The target is a bacterial protein containing DUF4387, a domain of unknown function. Its site is a surface of β-strands and adjoining loops, approached here by a 94-residue minibinder.

Target: MTTTTTTTTTTTDHRTIGDVAELVRSKNAGPFWVTLDVFCDDDASFALVAADGVVTESRIAAAYRVDADHVRIFRMPNIRVVKVSFPRRVSSGSALDHDVHAGQQHVPLQRIPLTPEVC

Starting binder: SEEEEEKMLEMMQEFMKEFLEFMKKEGGSSKEYQRKVRMAMVDVMDYGGGDPEPFSFDDFAFRLYKKLEPFFEKNPELAKAFKELFEKFKKKSQ

The two are predicted to dock like this:
Amino acid sequence: MTTTTTTTTTTTDHRTIGDVAELVRSKNAGPFWVTLDVFCDDDASFALVAADGVVTESRIAAAYRVDADHVRIFRMPNIRVVKVSFPRRVSSGSALDHDVHAGQQHVPLQRIPLTPEVC
Amino acid sequence: SEEEEEKMLEMMQEFMKEFLEFMKKEGGSSKEYQRKVRMAMVDVMDYGGGDPEPFSFDDFAFRLYKKLEPFFEKNPELAKAFKELFEKFKKKSQ
């Protein structure tokens, strides 16, 4: 057997942030900003969520239809949280965006795959 | 400066970590209770829309203390530990 602790493979992981996070929540930070937090119950779950390529500006921008240059991501290992912040959109957007308004604003973040983004 | 801001954030995170470790060592805190405290810590570290600019370590500690008052009313030992840890970190910053 080799090594293979290589049974850890990056390409077969179908889990999302919502599958491993302790809690995903959203808050409005004043009238102009959305803030999202991913709370992880242990260091292993945090390592999965905080890994390079998982929570990225481009994925957030696509999921929330905002400018990637305005997305801010903070990894706080000491409290096992990944925080995402971006400016609120000025208008409501398309009909597809209606689901993210009341009480479901955190859902697009939960759906982000743990498989790292391939550029 | 950005270097000063990053050092401040590291100090806040270390303070939060040490306080959470104290809570864990005291033996009575559940993961759920610790999560509520971690949520308060994150709430105080508001970025982008709250009060990001006038943040000093003293401001952070004051806001966190106010957020944790319901817990301190039920656990005076935690309030004492919080204040002692704050003084420890103030001395380190000098």

All structures and outcomes are computed, each effect coming from a comparison of modelled interfaces rather than from measurement. Every candidate is made from, and judged against, the parent sequence, meaning the best binder so far.

## Loop positions 47 and 49

With p.Tyr47Pro/p.Gly49Ile, predicted affinity decreases. Binder Tyr47 has no stable contact, and proline only grazes target Lys27. Position 49 trades light contact with target Ala29 and Trp33 for equally light contact with Ala29 and Gly30. Although binder Asp46 gains contacts with target Lys27 and Lys83, either edit may restrict the loop unfavorably.

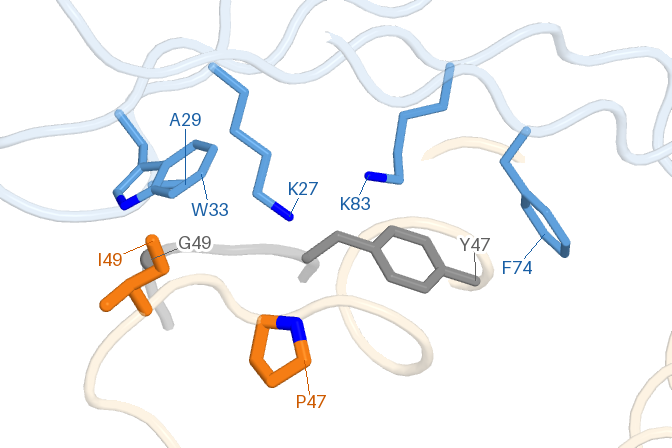
p.Tyr47Pro/p.Gly49Ile near target Lys27, Ala29 and Trp33, with old side chains gray, new ones orange and target residues blue. The close-ups each come from a single predicted structure, whose polar contacts are dashed; the text follows the consensus of the predictions, so the two can differ.

## Glutamine at 47

The edit p.Tyr47Gln is predicted to be neutral. Neither side chain holds a steady contact with the target, so the aromatic ring appears dispensable in this pose.

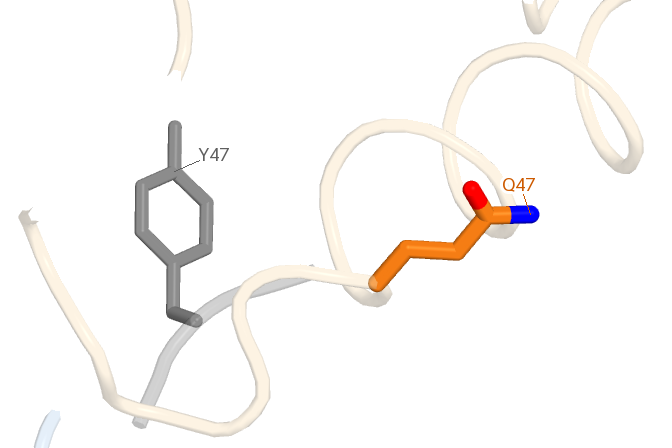
p.Tyr47Gln, with the old binder superposed on the new pose and no target residue near enough to draw.

## Glutamine at 43

The edit p.Asp43Gln is expected to reduce affinity. On the binder's second helix, Asp43 forms salt bridges with target Arg25 and Lys27, whereas neutral glutamine merely brushes them. Losing the charge pairing probably outweighs a new backbone hydrogen bond from binder Val42 to target Lys83.

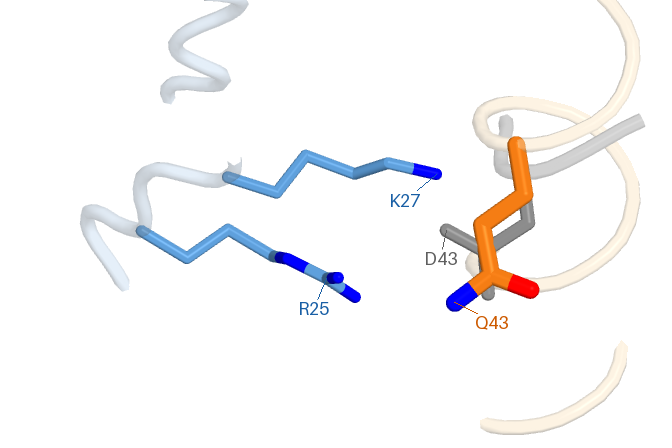
p.Asp43Gln beside target Arg25 and Lys27.

## Positions 13 and 45

The pair p.Gln13Arg/p.Met45Gln leaves predicted affinity about the same. In the first helix, arginine replaces packing against target Met76 and Asn78 with a backbone hydrogen bond to Asn78. Loop residue 45 loosens its contact with target Met76. Binder Met41 gains target Ile79 while binder Lys17 loses Asn78, so gains and losses may cancel.

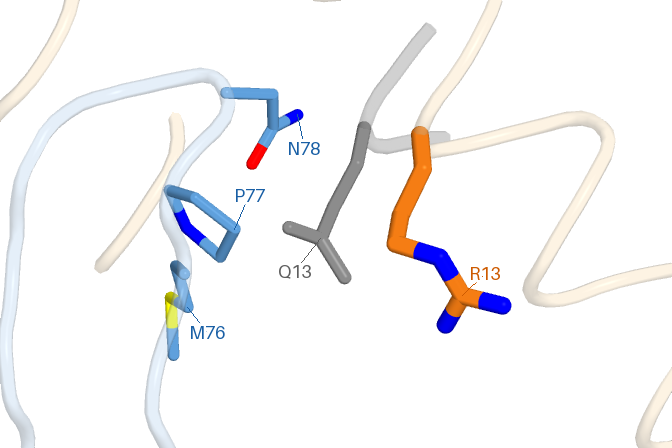
p.Gln13Arg beside target Met76, Pro77 and Asn78.

## Tryptophan at 16

The p.Met16Trp candidate is inferior by the score. Binder Met16, in the first helix, rests against target Ile79. Tryptophan keeps that contact, packs against target Asn78 and hydrogen-bonds to its backbone. These additions do not explain the loss, though the rigid ring may fit less comfortably than flexible methionine.

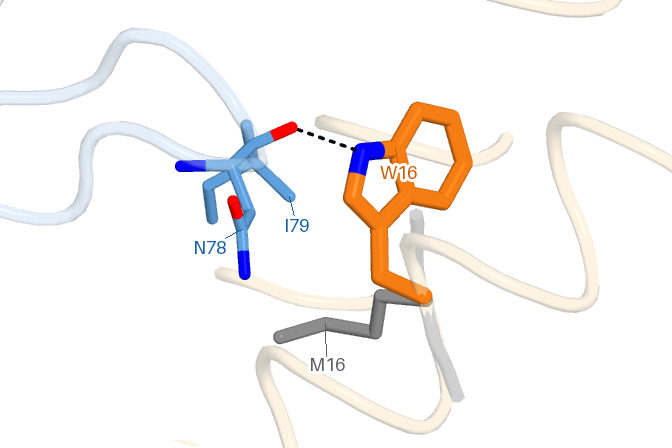
p.Met16Trp beside target Asn78 and Ile79.

## Aspartate at 39

The binder carrying p.Met39Asp is less likely to bind, by the model. Met39, in the second helix, lies across target Leu23, Arg25 and Phe39. Aspartate forms a salt bridge with Arg25 and still meets Phe39, but loses Leu23. A charge pair seems poor compensation for nonpolar cover here.

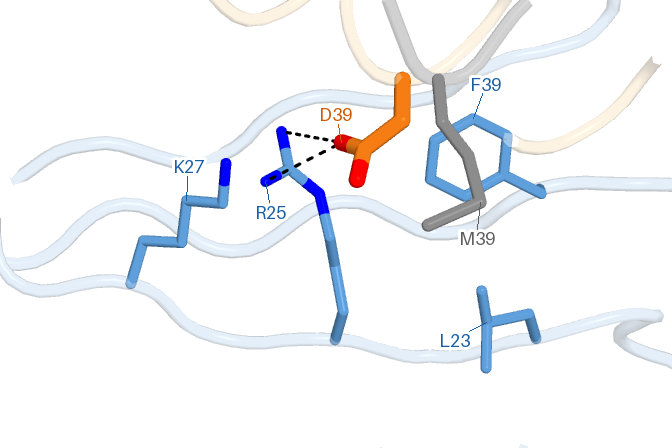
p.Met39Asp among target Leu23, Arg25, Lys27 and Phe39.

## Positions 31 and 43

For p.Lys31Arg/p.Asp43Thr, predicted affinity decreases. Arginine preserves the packing and salt bridge that binder Lys31 makes with target Asp41. Threonine, however, replaces the salt bridges to target Arg25 and Lys27 with hydrogen bonding to Arg25 alone. The edits are not separated, but the result agrees with Gln43 in suggesting that the negative charge matters.

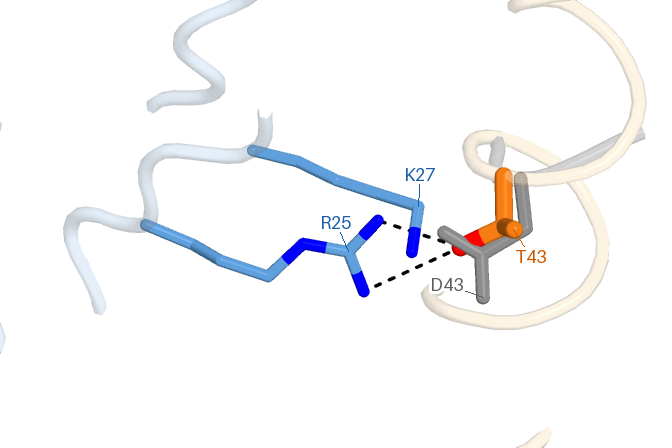
p.Asp43Thr beside target Arg25 and Lys27.

## Positions 35 and 39

The combination p.Arg35Asp/p.Met39Leu is predicted to be deleterious. Binder Arg35, in the second helix, forms a salt bridge with target Glu22; aspartate puts a like charge there instead. Leu39 retains target Phe39 but loses Leu23 and Arg25. Repulsion, reduced packing or both could be responsible.

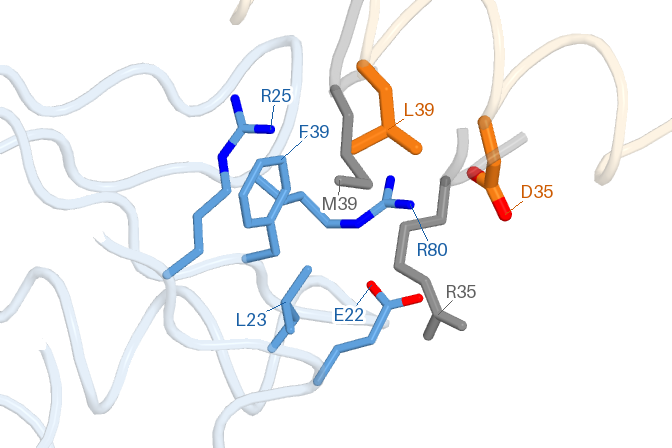
p.Arg35Asp/p.Met39Leu near target Glu22, Leu23, Arg25 and Phe39.

## Leucine at 35

The edit p.Arg35Leu is expected to enhance affinity. Leucine gives up the salt bridge to target Glu22 but still packs against that residue, and adds target Leu23 and Phe39. Covering this hydrophobic patch is apparently worth more than the ion pair. This candidate becomes the parent sequence.

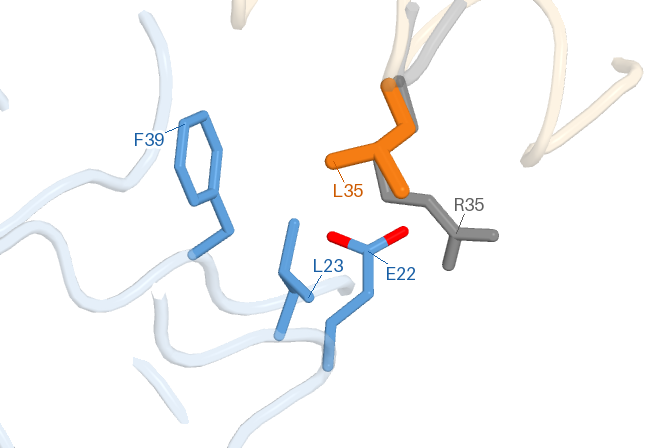
p.Arg35Leu against target Glu22, Leu23 and Phe39.

## Valine at 35

With p.Leu35Val, the binder is inferior by the score. The shorter side chain reaches target Glu22 but no longer Leu23 or Phe39, and binder Arg38 loses its packing against target Ile79. The position seems to need reach as well as hydrophobicity, so leucine stays.

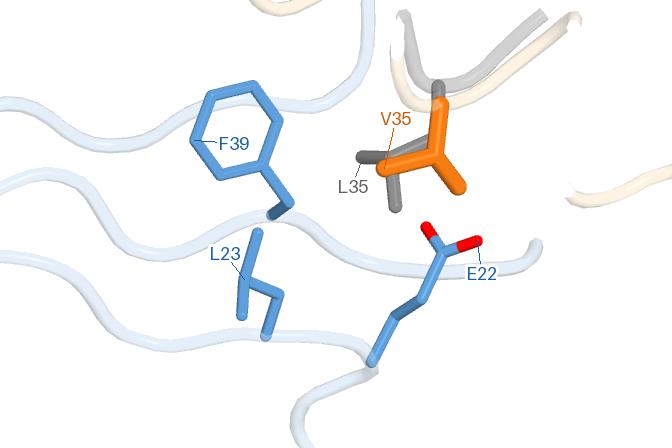
p.Leu35Val near target Glu22, Leu23 and Phe39.

## Loop positions 45 and 50

Predicted affinity is essentially unchanged by p.Met45Tyr/p.Gly50Met. In this parent sequence, Met45 only skims target Lys83, while tyrosine packs against target Met76. Met50 lightly touches target Phe74 and Ser85, where glycine had no stable contact. Binder Asp46 gains packing on target Lys83, but binder Arg38 loses it on Ile79, perhaps offsetting the additions.

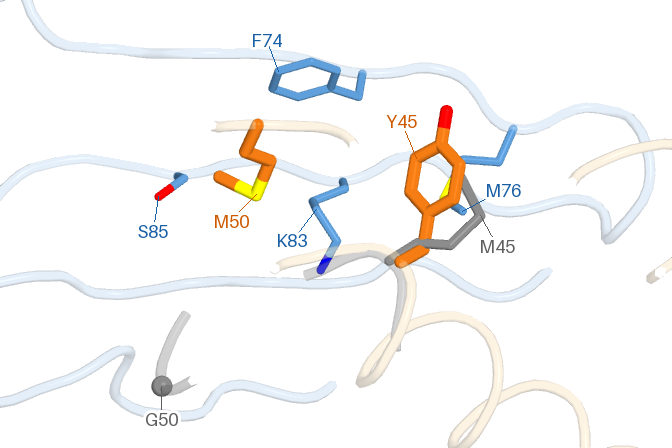
p.Met45Tyr/p.Gly50Met near target Phe74, Met76, Lys83 and Ser85, with the old binder superposed on the new pose.

## Positions 31 and 46

The pair p.Lys31Val/p.Asp46Ser is predicted to be neutral. Val31 loses contact with target Asp41. In the binder loop, Asp46 forms salt bridges with target Lys27 and Lys83 and a hydrogen bond to Thr35, whereas serine just grazes Lys83. Either these polar contacts contribute little, or the two edits have opposing effects.

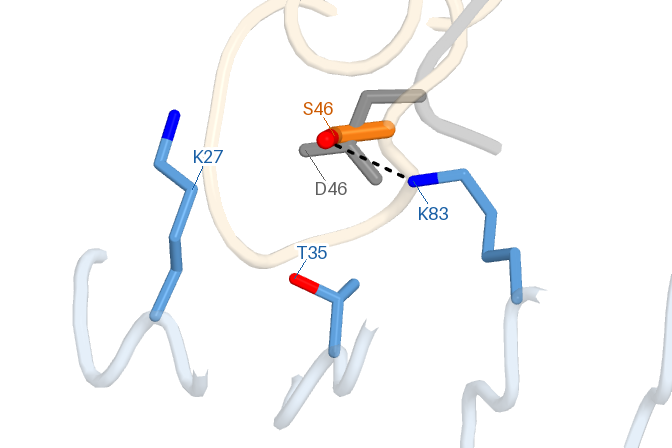
p.Asp46Ser near target Lys27, Thr35 and Lys83.

## Positions 20 and 47

The p.Leu20Val/p.Tyr47Ile candidate is comparable by the score. Valine, in the first helix, drops leucine's faint contact with target Ile79. Tyr47 packs against target Arg72 and Phe74 in this parent sequence, and isoleucine shifts to Phe74, Met76 and Lys83. One nonpolar contact surface seems to stand in for another.

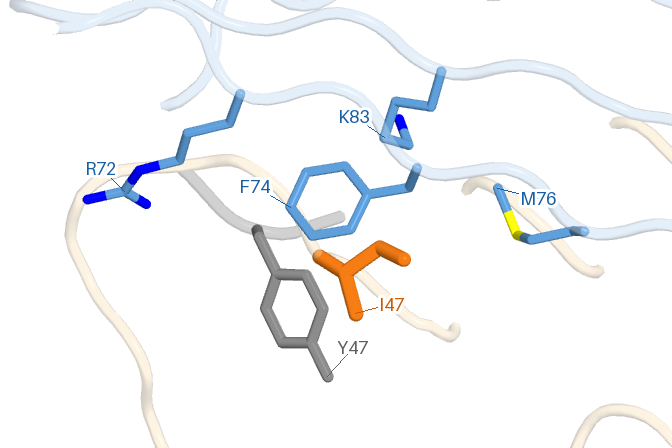
p.Tyr47Ile among target Arg72, Phe74, Met76 and Lys83.

## Leucine at 39

Alone, p.Met39Leu is expected to leave affinity much as it is. Leucine covers target Leu23, Arg25 and Phe39 just as methionine does. This points to Asp35 as the likelier cause of the earlier paired loss, although the parent sequence now differs.

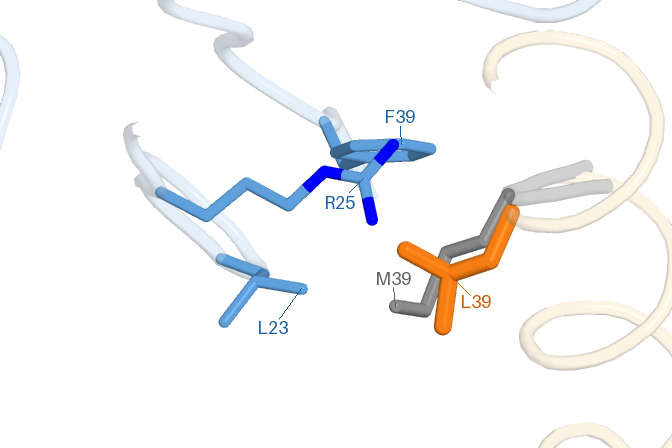
p.Met39Leu against target Leu23, Arg25 and Phe39.

## Positions 20 and 38

With p.Leu20Asn/p.Arg38Gly, predicted affinity decreases sharply. The model cannot place this binder confidently, so no new contacts can be read. In the parent sequence, Leu20 only grazes target Ile79. Arg38, by contrast, pairs with target Glu22, packs against Phe39 and Ile79, and hydrogen-bonds to the backbone of Cys40, Ile79 and Arg80. Losing that network is the likelier cause, but glycine may also destabilize the second helix, and Asn20 may contribute.

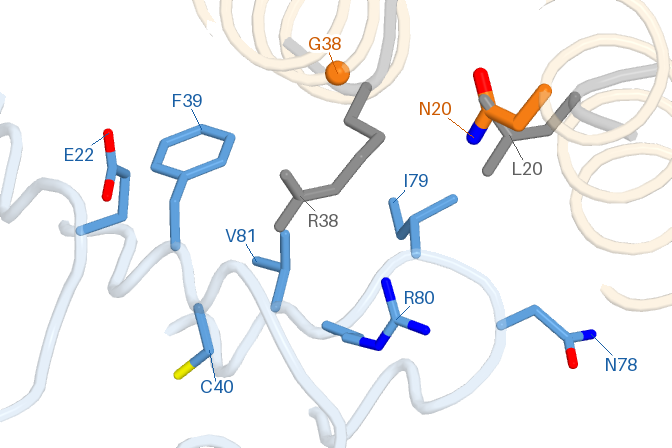
p.Leu20Asn/p.Arg38Gly with target Glu22, Phe39, Cys40, Ile79 and Arg80.

## Arginine at 53

The charge reversal p.Glu53Arg is predicted to be neutral. Glu53, in the binder loop, has no lasting target contact, and arginine approaches the like charge of target Arg72. At this peripheral position, water may screen the repulsion.

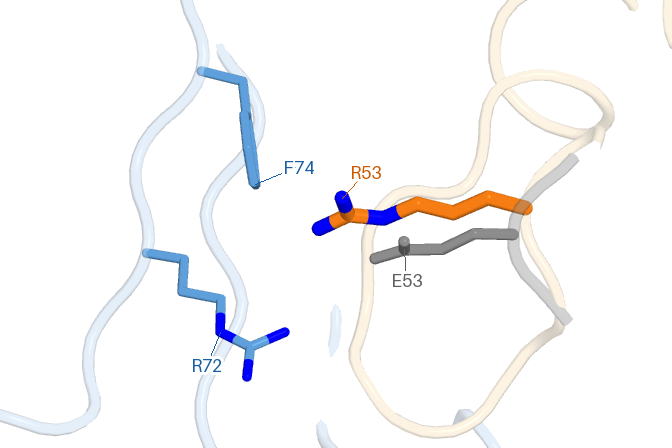
p.Glu53Arg near target Arg72 and Phe74.

## Positions 5 and 42

The binder with p.Glu5Lys/p.Val42Ala is more likely to bind, by the model. Position 5, in the first helix, makes no steady target contact either way. In the second helix, Ala42 keeps valine's contact with target Phe39, loses Val81 and gains a backbone hydrogen bond to Lys83. Binder Gln13 also gains one to target Asn78, although binder Asp43 nears target Asp37 and binder Arg38 loses packing on Ile79. Alanine may let the helix sit closer, but neither edit is tested alone. Both enter the parent sequence.

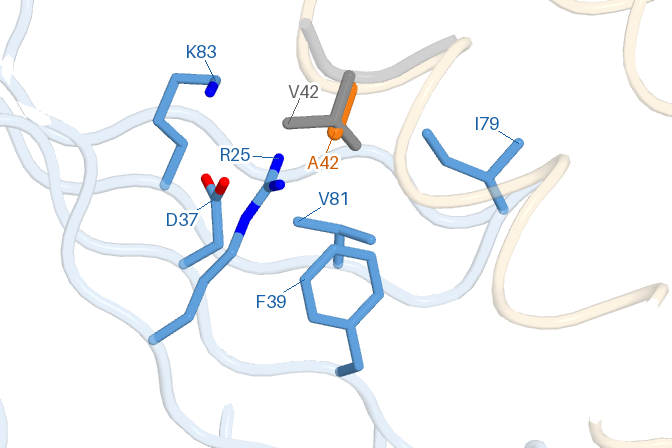
p.Val42Ala near target Phe39, Val81 and Lys83.

## Methionine at 50

On its own, p.Gly50Met makes no clear difference to predicted affinity. Glycine brushes target Trp33, and methionine brushes Trp33 and Arg72, while binder Lys31 gains packing against target Asp41. The added side chain probably buries too little surface to matter.

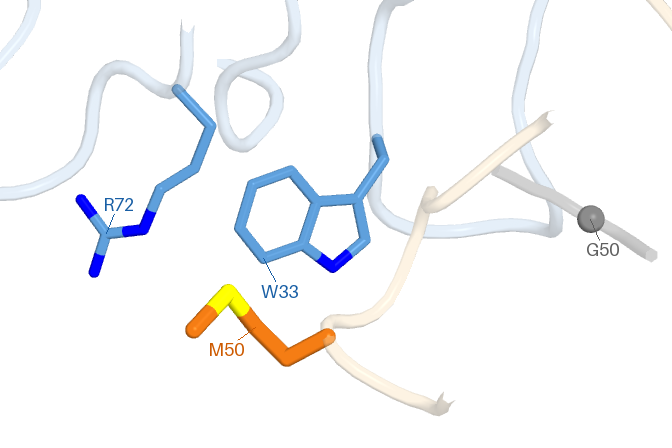
p.Gly50Met near target Trp33 and Arg72, with the old binder superposed on the new pose.

## Alanine at 46

The edit p.Asp46Ala is predicted to be beneficial. Alanine gives up the salt bridges to target Lys27 and Lys83 and the hydrogen bond to Thr35, keeping no stable contact, while binder Asp51 settles against target Ala29. The contacts do not readily explain the gain. Aspartate may pay more in desolvation or loop strain than it recovers, which would also fit the tolerated Ser46/Val31 pair. The edit is kept.

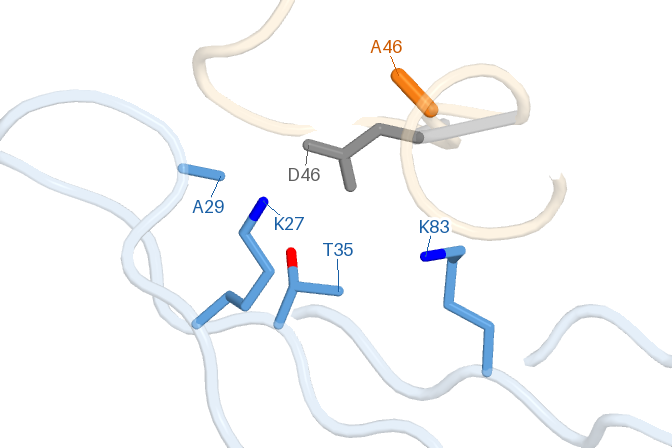
p.Asp46Ala near target Lys27, Ala29, Thr35 and Lys83.

## The resulting binder

The best design carries p.Glu5Lys/p.Arg35Leu/p.Val42Ala/p.Asp46Ala. It is far superior to the starting binder by the score, and its interface is confidently modelled.

Final binder: SEEEKEKMLEMMQEFMKEFLEFMKKEGGSSKEYQLKVRMAMADVMAYGGGDPEPFSFDDFAFRLYKKLEPFFEKNPELAKAFKELFEKFKKKSQ

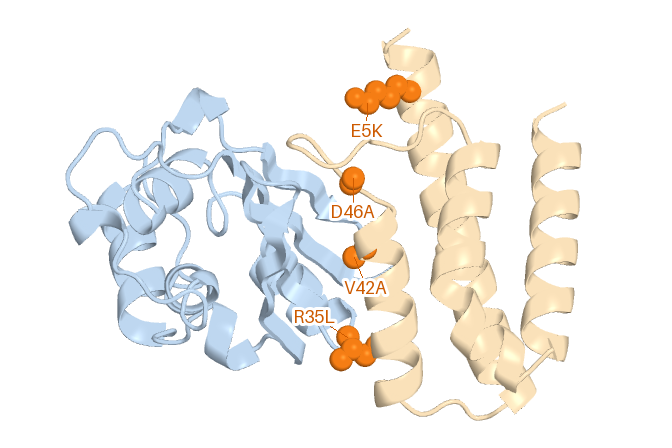
The final complex, with the target pale blue, the binder pale orange and side chains that differ from the start as orange spheres.

## What the predictions favor

The binder's second helix carries the interface. The predictions favor leucine at 35 and methionine or leucine at 39, covering the hydrophobic patch around target Leu23 and Phe39. Arg38 appears to anchor the helix to target Glu22 and nearby backbone, and Asp43 supplies a negative charge for target Arg25 and Lys27. Alanine at 42 is favored in combination with Lys5.

In the first helix, methionine at 16 suits target Ile79 better than tryptophan. The loop after the second helix tolerates several edits at 45, 47, 50 and 53, and favors alanine over aspartate at 46.

The predictions discourage shortening Leu35 to valine, placing acids at 35 or 39, neutralizing Asp43, and introducing Pro47 with Ile49. They weigh most heavily against Gly38 with Asn20. Salt bridges need judging individually: the pairing at 43 appears valuable, while predicted affinity increases when those at 35 and 46 give way to suitable nonpolar side chains.